The binder covered a surface built mostly from β-strands, where exposed tryptophans and other aromatic rings lay among charged and polar side chains. This surface belonged to the target, a DUF3127 domain-containing protein from Bacteroidota.

Target sequence: MSCELTGKLIEKLQPVSGESKNGKWEKQEFIIETNDQYPKKICISLWNDKVSILGNYAVGDKVKISVNVASREYNGRWFTDVTAWRIEKEADEGMNLPPVDDLPPDEMSGEDDLPF

Starting minibinder, 71 residues: NNGFRFTQQQKYDLIDAMAIMVILRFMRRINRLQDRGASEAAIEAANERFDRDWEGMFDEADRIIAALEAQ

In silico complex, binder last:
């Protein structure tokens, strides 16, 4: 299930890369600070083609980020991935994008080829 | 016995590699949906598919390990 986070972009971390059987991947993490009574810092990841999107934002920008949150366990310790799939500037200057005409959903008729 | 056995670290490395692949599959699906201006319902379905793939990843890793150790 996705959720939305809002805050101020305070840091962009160094991109990292690797290689899988499905090709090369790139990940870049960034830090936001929430705008609430007790601000929190949240580390969020961008992957592959989405990494370049971070270049459109500067430290200090107020952003709204749609994320997926999931955790994995290693040796009795839990690690959480916060994966961004959409970044928008928060409404300090409204965005007036024209509506996109609806198309039929592009549902893959088959699943991705991965066995899991 | 000369059978192969996964160490605990190798099992964790497998899960990490599979998690990356599940994330990248989700990103590719999201990218296609966003490029076509898909509805929010289609986006939510992609997130639900990610949830299923993430959960299934653990069972699939166990299956892979068992198959390779049985060789």
């Amino acid at each position: 299930m996705s959720c939305e986070l809002t805050g101020k972009l305070i840091e962009k971390l160094q991109p990292v890369s690797g290689e899988s059987k499905n090709g090369k991947w790139e990940k870049q993490e960034f830090i936001i600070e929430t705008n609430d009574q007790y601000p929190k810092k949240i580390c969020i990841s961008l992957w592959n083609d989405k990494v370049s999107i971070l270049g459109n934002y500067a430290v200090g920008d107020k952003v709204k980020i749609s994320v997926n949150v999931a955790s994995r366990e290693y040796n009795g310790r839990w690690f959480t991935d916060v994966t961004a799939w959409r970044i928008e500037k928060e409404a300090d200057e409204g965005m007036n994008l024209p509506p996109v005409d609806d198309l039929p959903p592009d549902e893959m008729s088959g699943e991705d080829d991965l066995p899991f | 016995n000369n059978g192969f056995r996964f160490t605990q670290q190798q099992k964790y490395d497998l899960i990490d590699a599979m998690a990356i692949m599940v994330i990248l599959r989700f990103m590719r699906r999201i990218n296609r949906l966003q490029d076509r201006g898909a509805s929010e319902a289609a986006i939510e379905a992609a997130n639900e598919r990610f949830d299923r793939d993430w959960e299934g990843m653990f069972d699939e890793a166990d299956r892979i390990i068992a198959a390779l150790e049985a060789q």

In the starting model, the binder's first helix ran past target Tyr74, Arg72, Trp25, Trp47 and Trp85 and also met the target's C-terminal tail. Its second helix lay against the target's N-terminus and the stretch from Asn68 to Arg72. All structures and binding effects described here were computed, and experiments would be needed to confirm them.

## Candidate 1: Q34Y + D51W

Q34Y + D51W scored below the starting design, which remained the current lead. Binder Gln34 had hydrogen-bonded to target Lys50 and the Trp85 backbone, and binder Asp51 to the backbone of target Met1. Bulky rings may have suited these polar sites poorly, but the candidate could not be placed reliably, and neither substitution was tested alone.

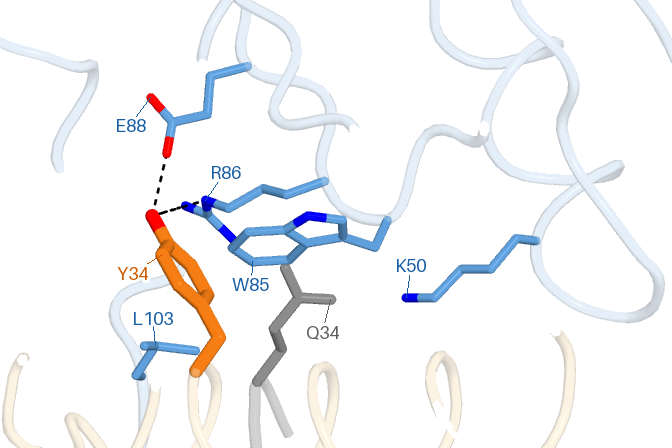
Q34Y near target Lys50 and Trp85, with the old side chain in gray, the new one in orange and target residues in blue. These views use one predicted model apiece and draw its polar contacts as dashes; the text goes by what most predictions agree on, which may be fewer bonds.

## Candidate 2: R28K

R28K scored about level with the current lead and was not kept. Arg28, on the binder's first helix, had formed a salt bridge with Asp112 in the target's tail. Lysine kept the charge but found no lasting partner, suggesting that this bridge contributed little.

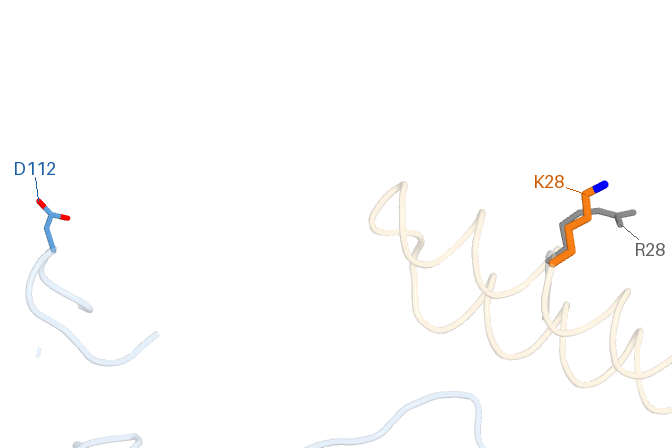
R28K beside target Asp112.

## Candidate 3: Y12S

With Y12S the score was essentially unchanged, and the current lead stayed. Serine touched target Tyr74, as the binder's tyrosine had, so the large ring seemed dispensable in this pose.

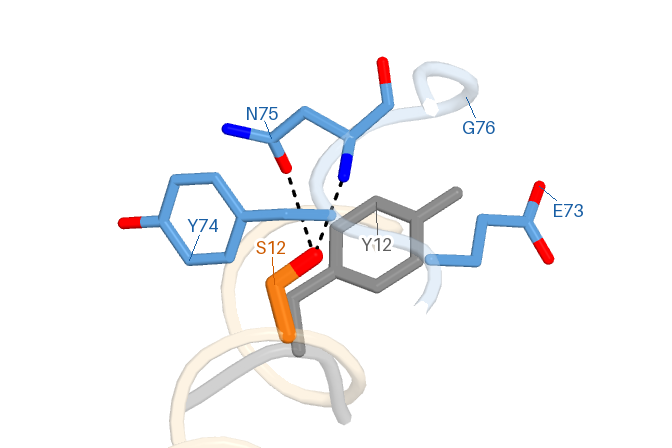
Y12S near target Tyr74 and Asn75.

## Candidate 4: N47Y

N47Y scored far above the current lead and replaced it. On the binder's second helix, Asn47 had touched target Ser2 and hydrogen-bonded to Asn68. Tyrosine reached further, resting against target Met1, Ser2, Val67, Asn68 and Trp85, with hydrogen bonds to Trp85 and the Val67 backbone.

The pose also shifted. Binder Asp16 switched its salt bridge from target Arg72 to Arg77, while binder Tyr12 and Ile15 met target Arg77 and Phe79, respectively. The gain could have come from this wider rearrangement as well as from the ring.

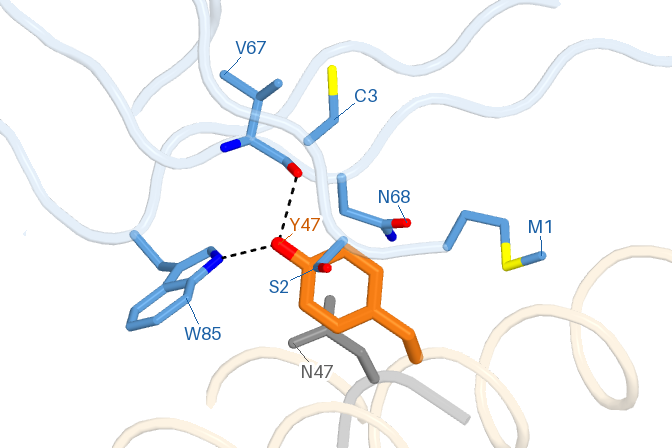
N47Y among target Met1, Ser2, Val67, Asn68 and Trp85.

## Candidate 5: W54Y

W54Y scored far below the current lead, which now carried Tyr47. Binder Trp54 had spanned target Ala70, Ser71, Arg72, Phe79 and Asp81. No dependable pose emerged with tyrosine, whose smaller ring probably could not cover the same patch.

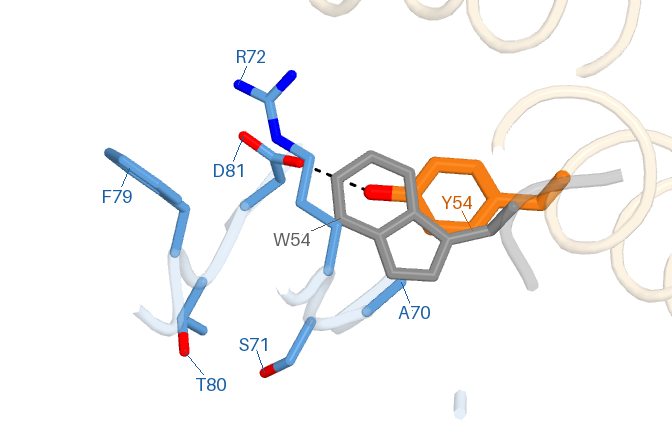
W54Y near target Ala70, Arg72, Phe79 and Asp81.

## Candidate 6: E55D

The E55D candidate came in far below the current lead. Binder Glu55 had made a salt bridge with target Arg72, whereas aspartate managed only a backbone hydrogen bond. Binder Asp59 took over the bridge, and binder Trp54 lost contact with target Ser71 and Arg72. Since the charge was unchanged, glutamate's extra reach appeared to matter.

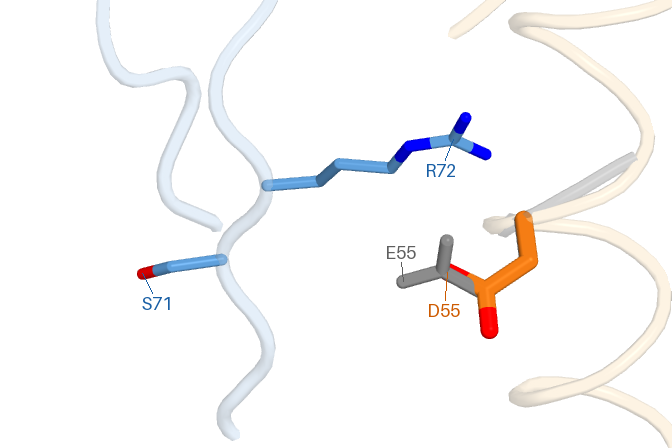
E55D beside target Ser71 and Arg72.

## Candidate 7: Q34E + Y47N

Together, Q34E + Y47N scored far below the current lead. They put a negative charge where binder Gln34 had met target Lys50 and Trp85, and removed the ring beside the target's N-terminus. The resulting pose was too uncertain to interpret, and the loss could not be assigned to either substitution.

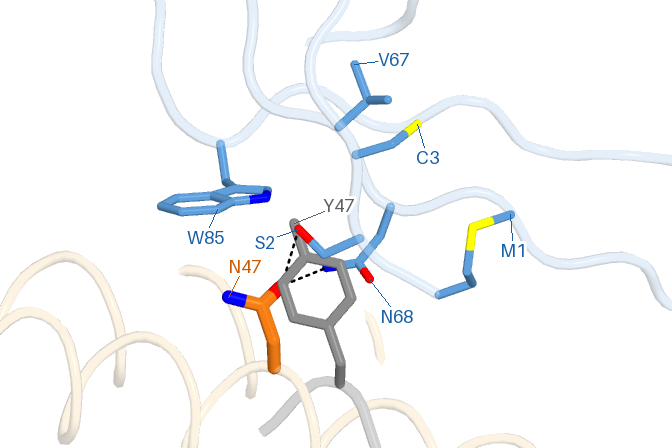
Y47N near target Ser2, Asn68 and Trp85.

## Candidate 8: I15M + Y47F

I15M + Y47F fell far below the current lead. At binder position 15, methionine kept contact with target Tyr74 but lost Phe79. Binder Phe47 retained most of tyrosine's packing but, lacking the hydroxyl, made no hydrogen bonds to target Val67 or Trp85. Either substitution, or both, could have been responsible.

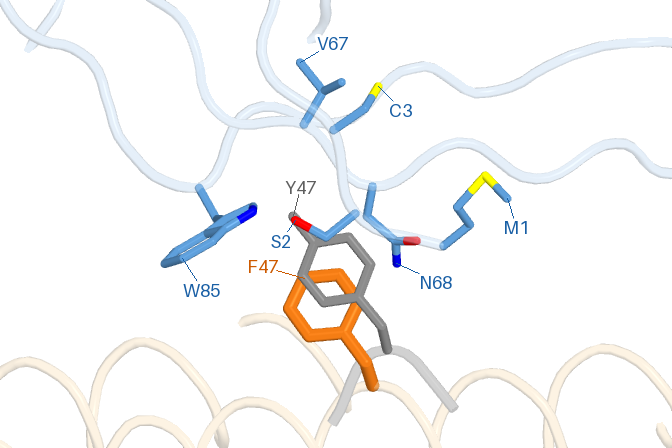
Y47F among target Met1, Ser2, Val67, Asn68 and Trp85.

## Candidate 9: Y12F

Y12F scored far below the current lead. Binder Tyr12 had nestled against target Tyr74, Asn75, Arg77 and Phe79 and hydrogen-bonded to the Asn75 backbone. Phenylalanine touched only Tyr74 and Phe79, and distant binder Glu44 lost its bond to the target Ser2 backbone. The drop may have reflected this broader loosening more than the missing hydroxyl itself.

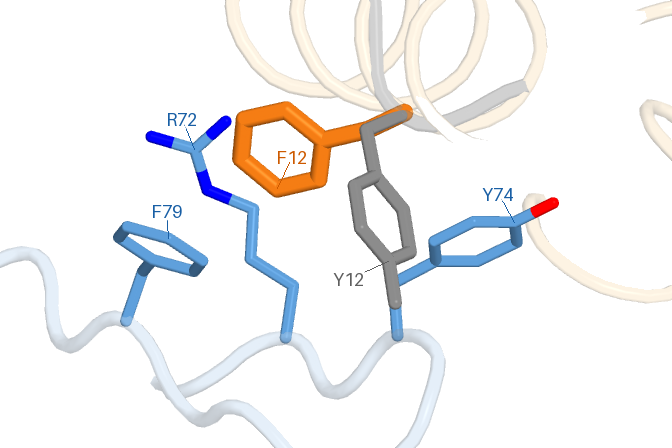
Y12F near target Arg72, Tyr74 and Phe79, with the old binder laid onto the new pose.

## Candidate 10: F58H

F58H put the score far below that of the current lead. Phe58, on the binder's second helix, had lain against target Arg72, Tyr74 and Phe79. The more polar histidine kept Arg72 and bonded to the target Glu73 backbone, but left both aromatic partners. The pose shifted and binder Ile15 lost target Phe79, suggesting that Phe58 helped seat both helices.

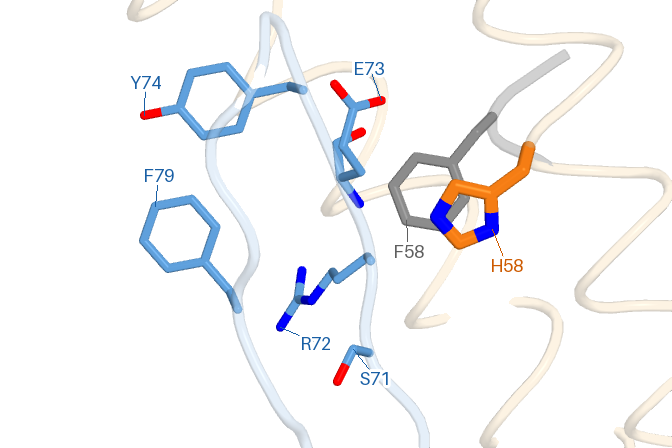
F58H near target Arg72, Glu73, Tyr74 and Phe79.

## Candidate 11: I30M + Y47R

The pair I30M + Y47R scored far below the current lead. Binder Ile30 and Tyr47 had both leaned on target Trp85. Flexible replacements, one of them charged, may have fitted that ring less well, but there was no trustworthy pose and their effects could not be separated.

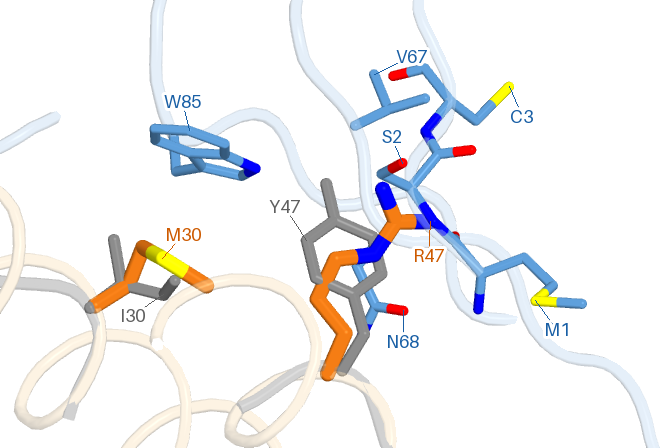
I30M + Y47R near target Asn68 and Trp85, with the candidate laid onto the earlier design's pose.

## Candidate 12: E55Y

E55Y landed far below the current lead. Neutral tyrosine could not reproduce the salt bridge from binder Glu55 to target Arg72, and the binder's placement became uncertain. Taken with E55D, this implied a need for both charge and length.

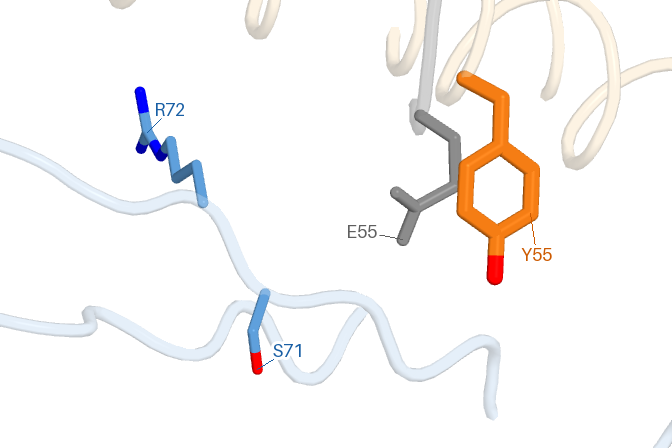
E55Y beside target Ser71 and Arg72.

## Candidate 13: M27Q

With M27Q, the design scored far below the current lead. Met27, on the binder's first helix, had rested against target Lys50, Thr83 and Trp85. Glutamine gave no reliable pose. Although similar in length, it ends in an amide that is costly to remove from water, a plausible drawback here.

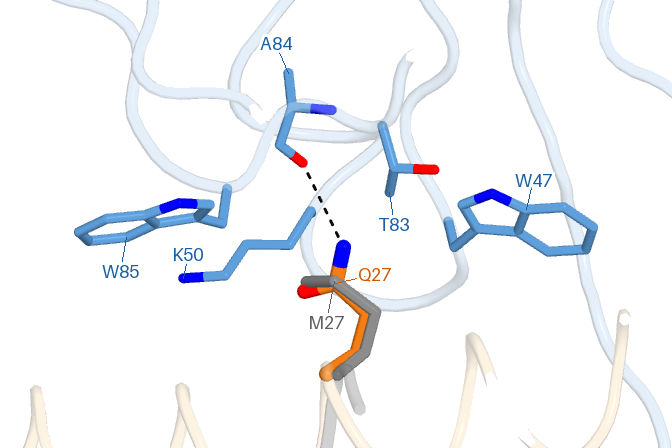
M27Q among target Trp47, Lys50, Thr83 and Trp85.

## Candidate 14: F50D

F50D scored far below the current lead. Binder Phe50 had covered target Asn68 and Ala70, while aspartate offered only a hydrogen bond to Asn68. The pose moved, separating binder Tyr12 from target Asn75 and Arg77. The new polar bond apparently could not make up for the lost nonpolar surface.

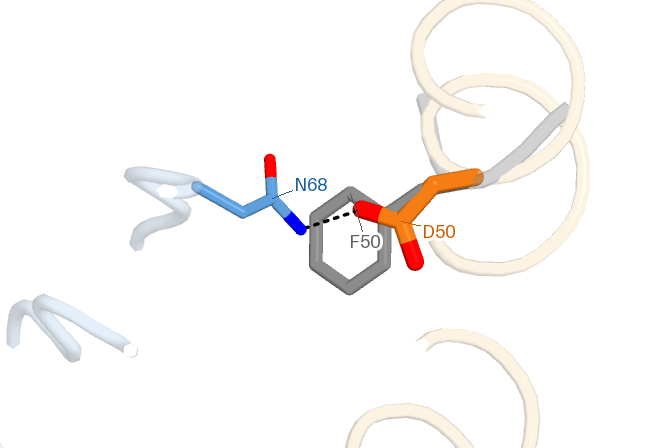
F50D beside target Asn68, with the old binder laid onto the new pose.

## Candidate 15: Y12F + F58D

Y12F + F58D finished far below the current lead. In a shifted pose, binder Phe12 touched target Tyr74 and Asn75 but lacked tyrosine's hydrogen bond and its contacts with Arg77 and Phe79. Binder Asp58 kept none of Phe58's partners. Y12F had already been costly alone, so this pair did not reveal what F58D contributed.

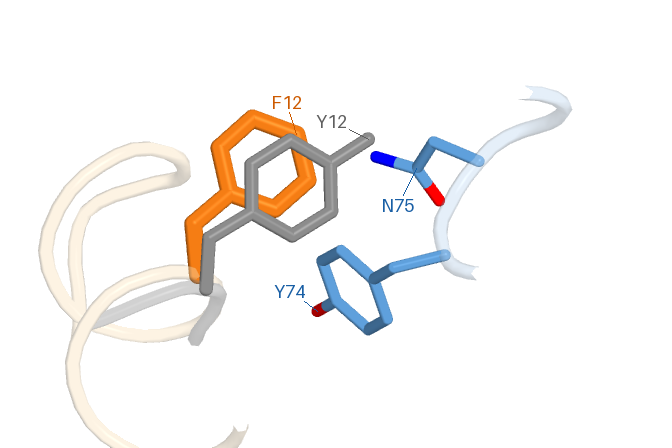
Y12F near target Tyr74 and Asn75, with the old binder laid onto the new pose.

## Candidate 16: F58D

On its own, F58D also scored far below the current lead. Aspartate made no persistent contact where the ring had met target Arg72, Tyr74 and Phe79. As with F58H, binder Tyr12 lost target Arg77 and binder Ile15 lost target Phe79, strengthening the inference that Phe58 organized this cluster.

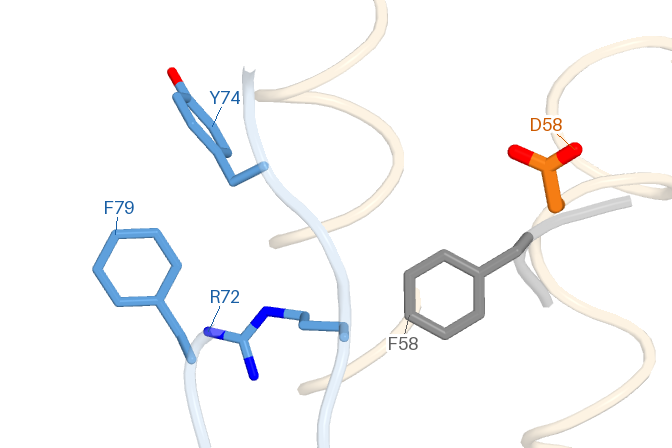
F58D near target Arg72, Tyr74 and Phe79.

## Candidate 17: K11Q + A19K

K11Q + A19K scored above the current lead, and both substitutions were carried forward alongside N47Y. On the binder's first helix, Lys11 had only grazed target Tyr74 and Asn75, whereas glutamine hydrogen-bonded to Asn75. Binder Ala19 had lacked a stable partner, and the longer lysine reached the target Thr80 backbone with a hydrogen bond. Either new bond might have helped.

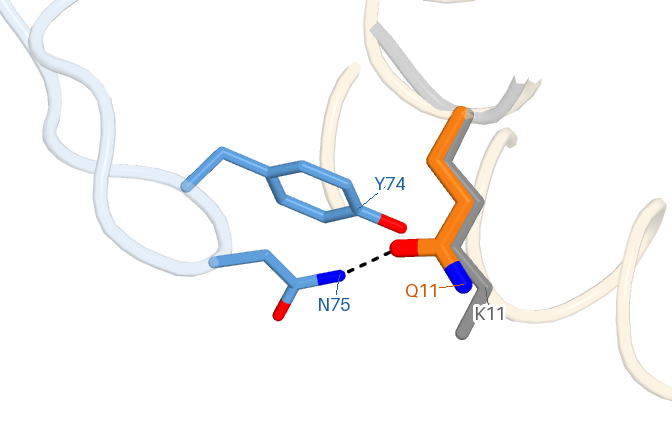
K11Q beside target Tyr74 and Asn75.

## Candidate 18: Y47N

Y47N scored above the current lead and took its place, restoring the starting residue. Binder Asn47 gave up the ring's broad contacts, again touching target Ser2 and bonding to Asn68. Meanwhile, binder Lys19 traded its bond to target Thr80 for a salt bridge with Asp81, and binder Gln34 regained its bond to the target Trp85 backbone.

The preference at position 47 had therefore reversed. Perhaps tyrosine had encouraged a seating that Gln11 and Lys19 could now sustain without it, though the local contacts alone did not explain the gain.

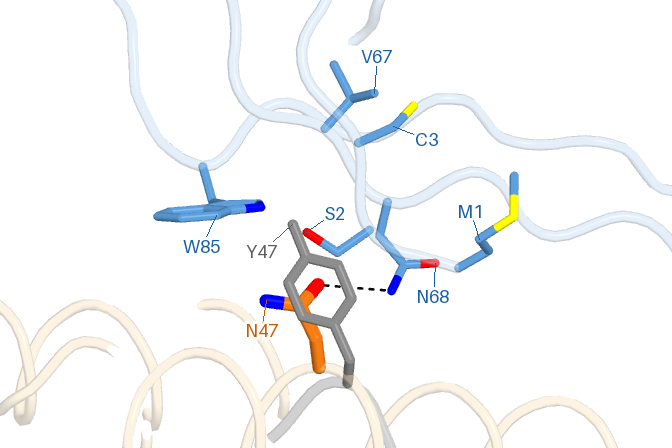
Y47N among target Met1, Ser2, Val67, Asn68 and Trp85.

## Candidate 19: Y12F

This time Y12F scored about even with the current lead, and it was not adopted. Binder Phe12 lost the hydrogen bond to the target Asn75 backbone but stayed against Asn75, Arg77 and Phe79. Comparison with candidate 9 suggested that the hydroxyl was dispensable when the ring remained seated.

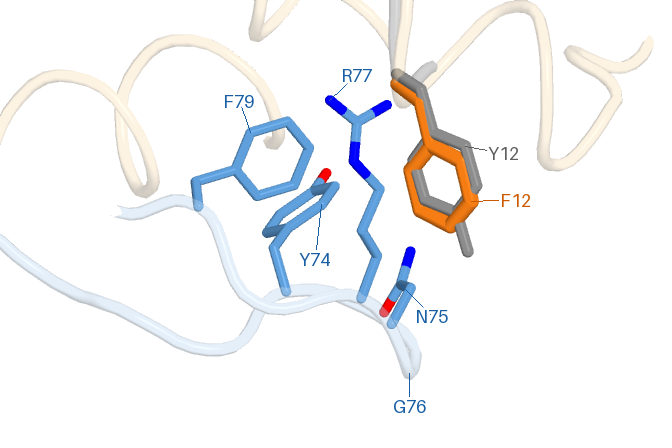
Y12F near target Asn75, Arg77 and Phe79.

## What the predictions favored

The best design was candidate 18, which differed from the start only by K11Q + A19K. It scored far above the starting design and had a confidently predicted interface.

Final sequence: NNGFRFTQQQQYDLIDAMKIMVILRFMRRINRLQDRGASEAAIEAANERFDRDWEGMFDEADRIIAALEAQ

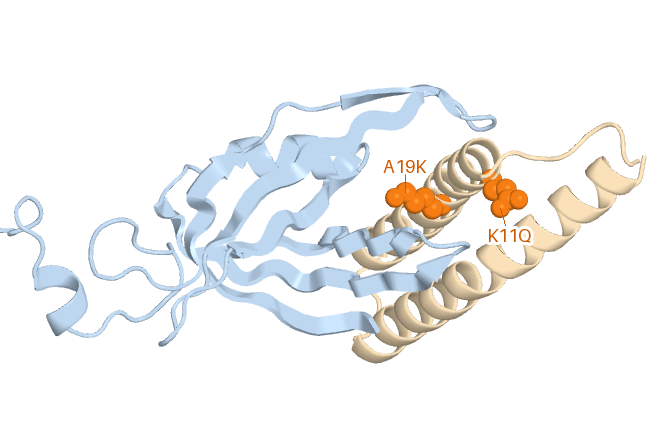
The final complex, with the target in pale blue, the binder in pale orange and the side chains changed by K11Q + A19K as orange spheres.

The predictions favored large nonpolar side chains over the target's strands: binder Phe50 against target Asn68 and Ala70, binder Trp54 and Phe58 around target Arg72 and Phe79, and binder Met27 beside target Trp85. Binder Ile20, Ile23 and Leu24 covered target Trp47 in the model, but were never varied.

Around this core, the predictions favored polar side chains long enough to reach their partners. These were binder Glu55 for target Arg72 and, tested only together, binder Gln11 and Lys19 for target Asn75 and Asp81. Binder positions 12 and 47 depended on context. With Gln11 and Lys19 present, tyrosine or phenylalanine served at 12, and asparagine scored above tyrosine at 47.

The predictions argued against shrinking the binder's Trp54, making its Met27, Phe50 or Phe58 polar, and shortening or neutralizing its Glu55.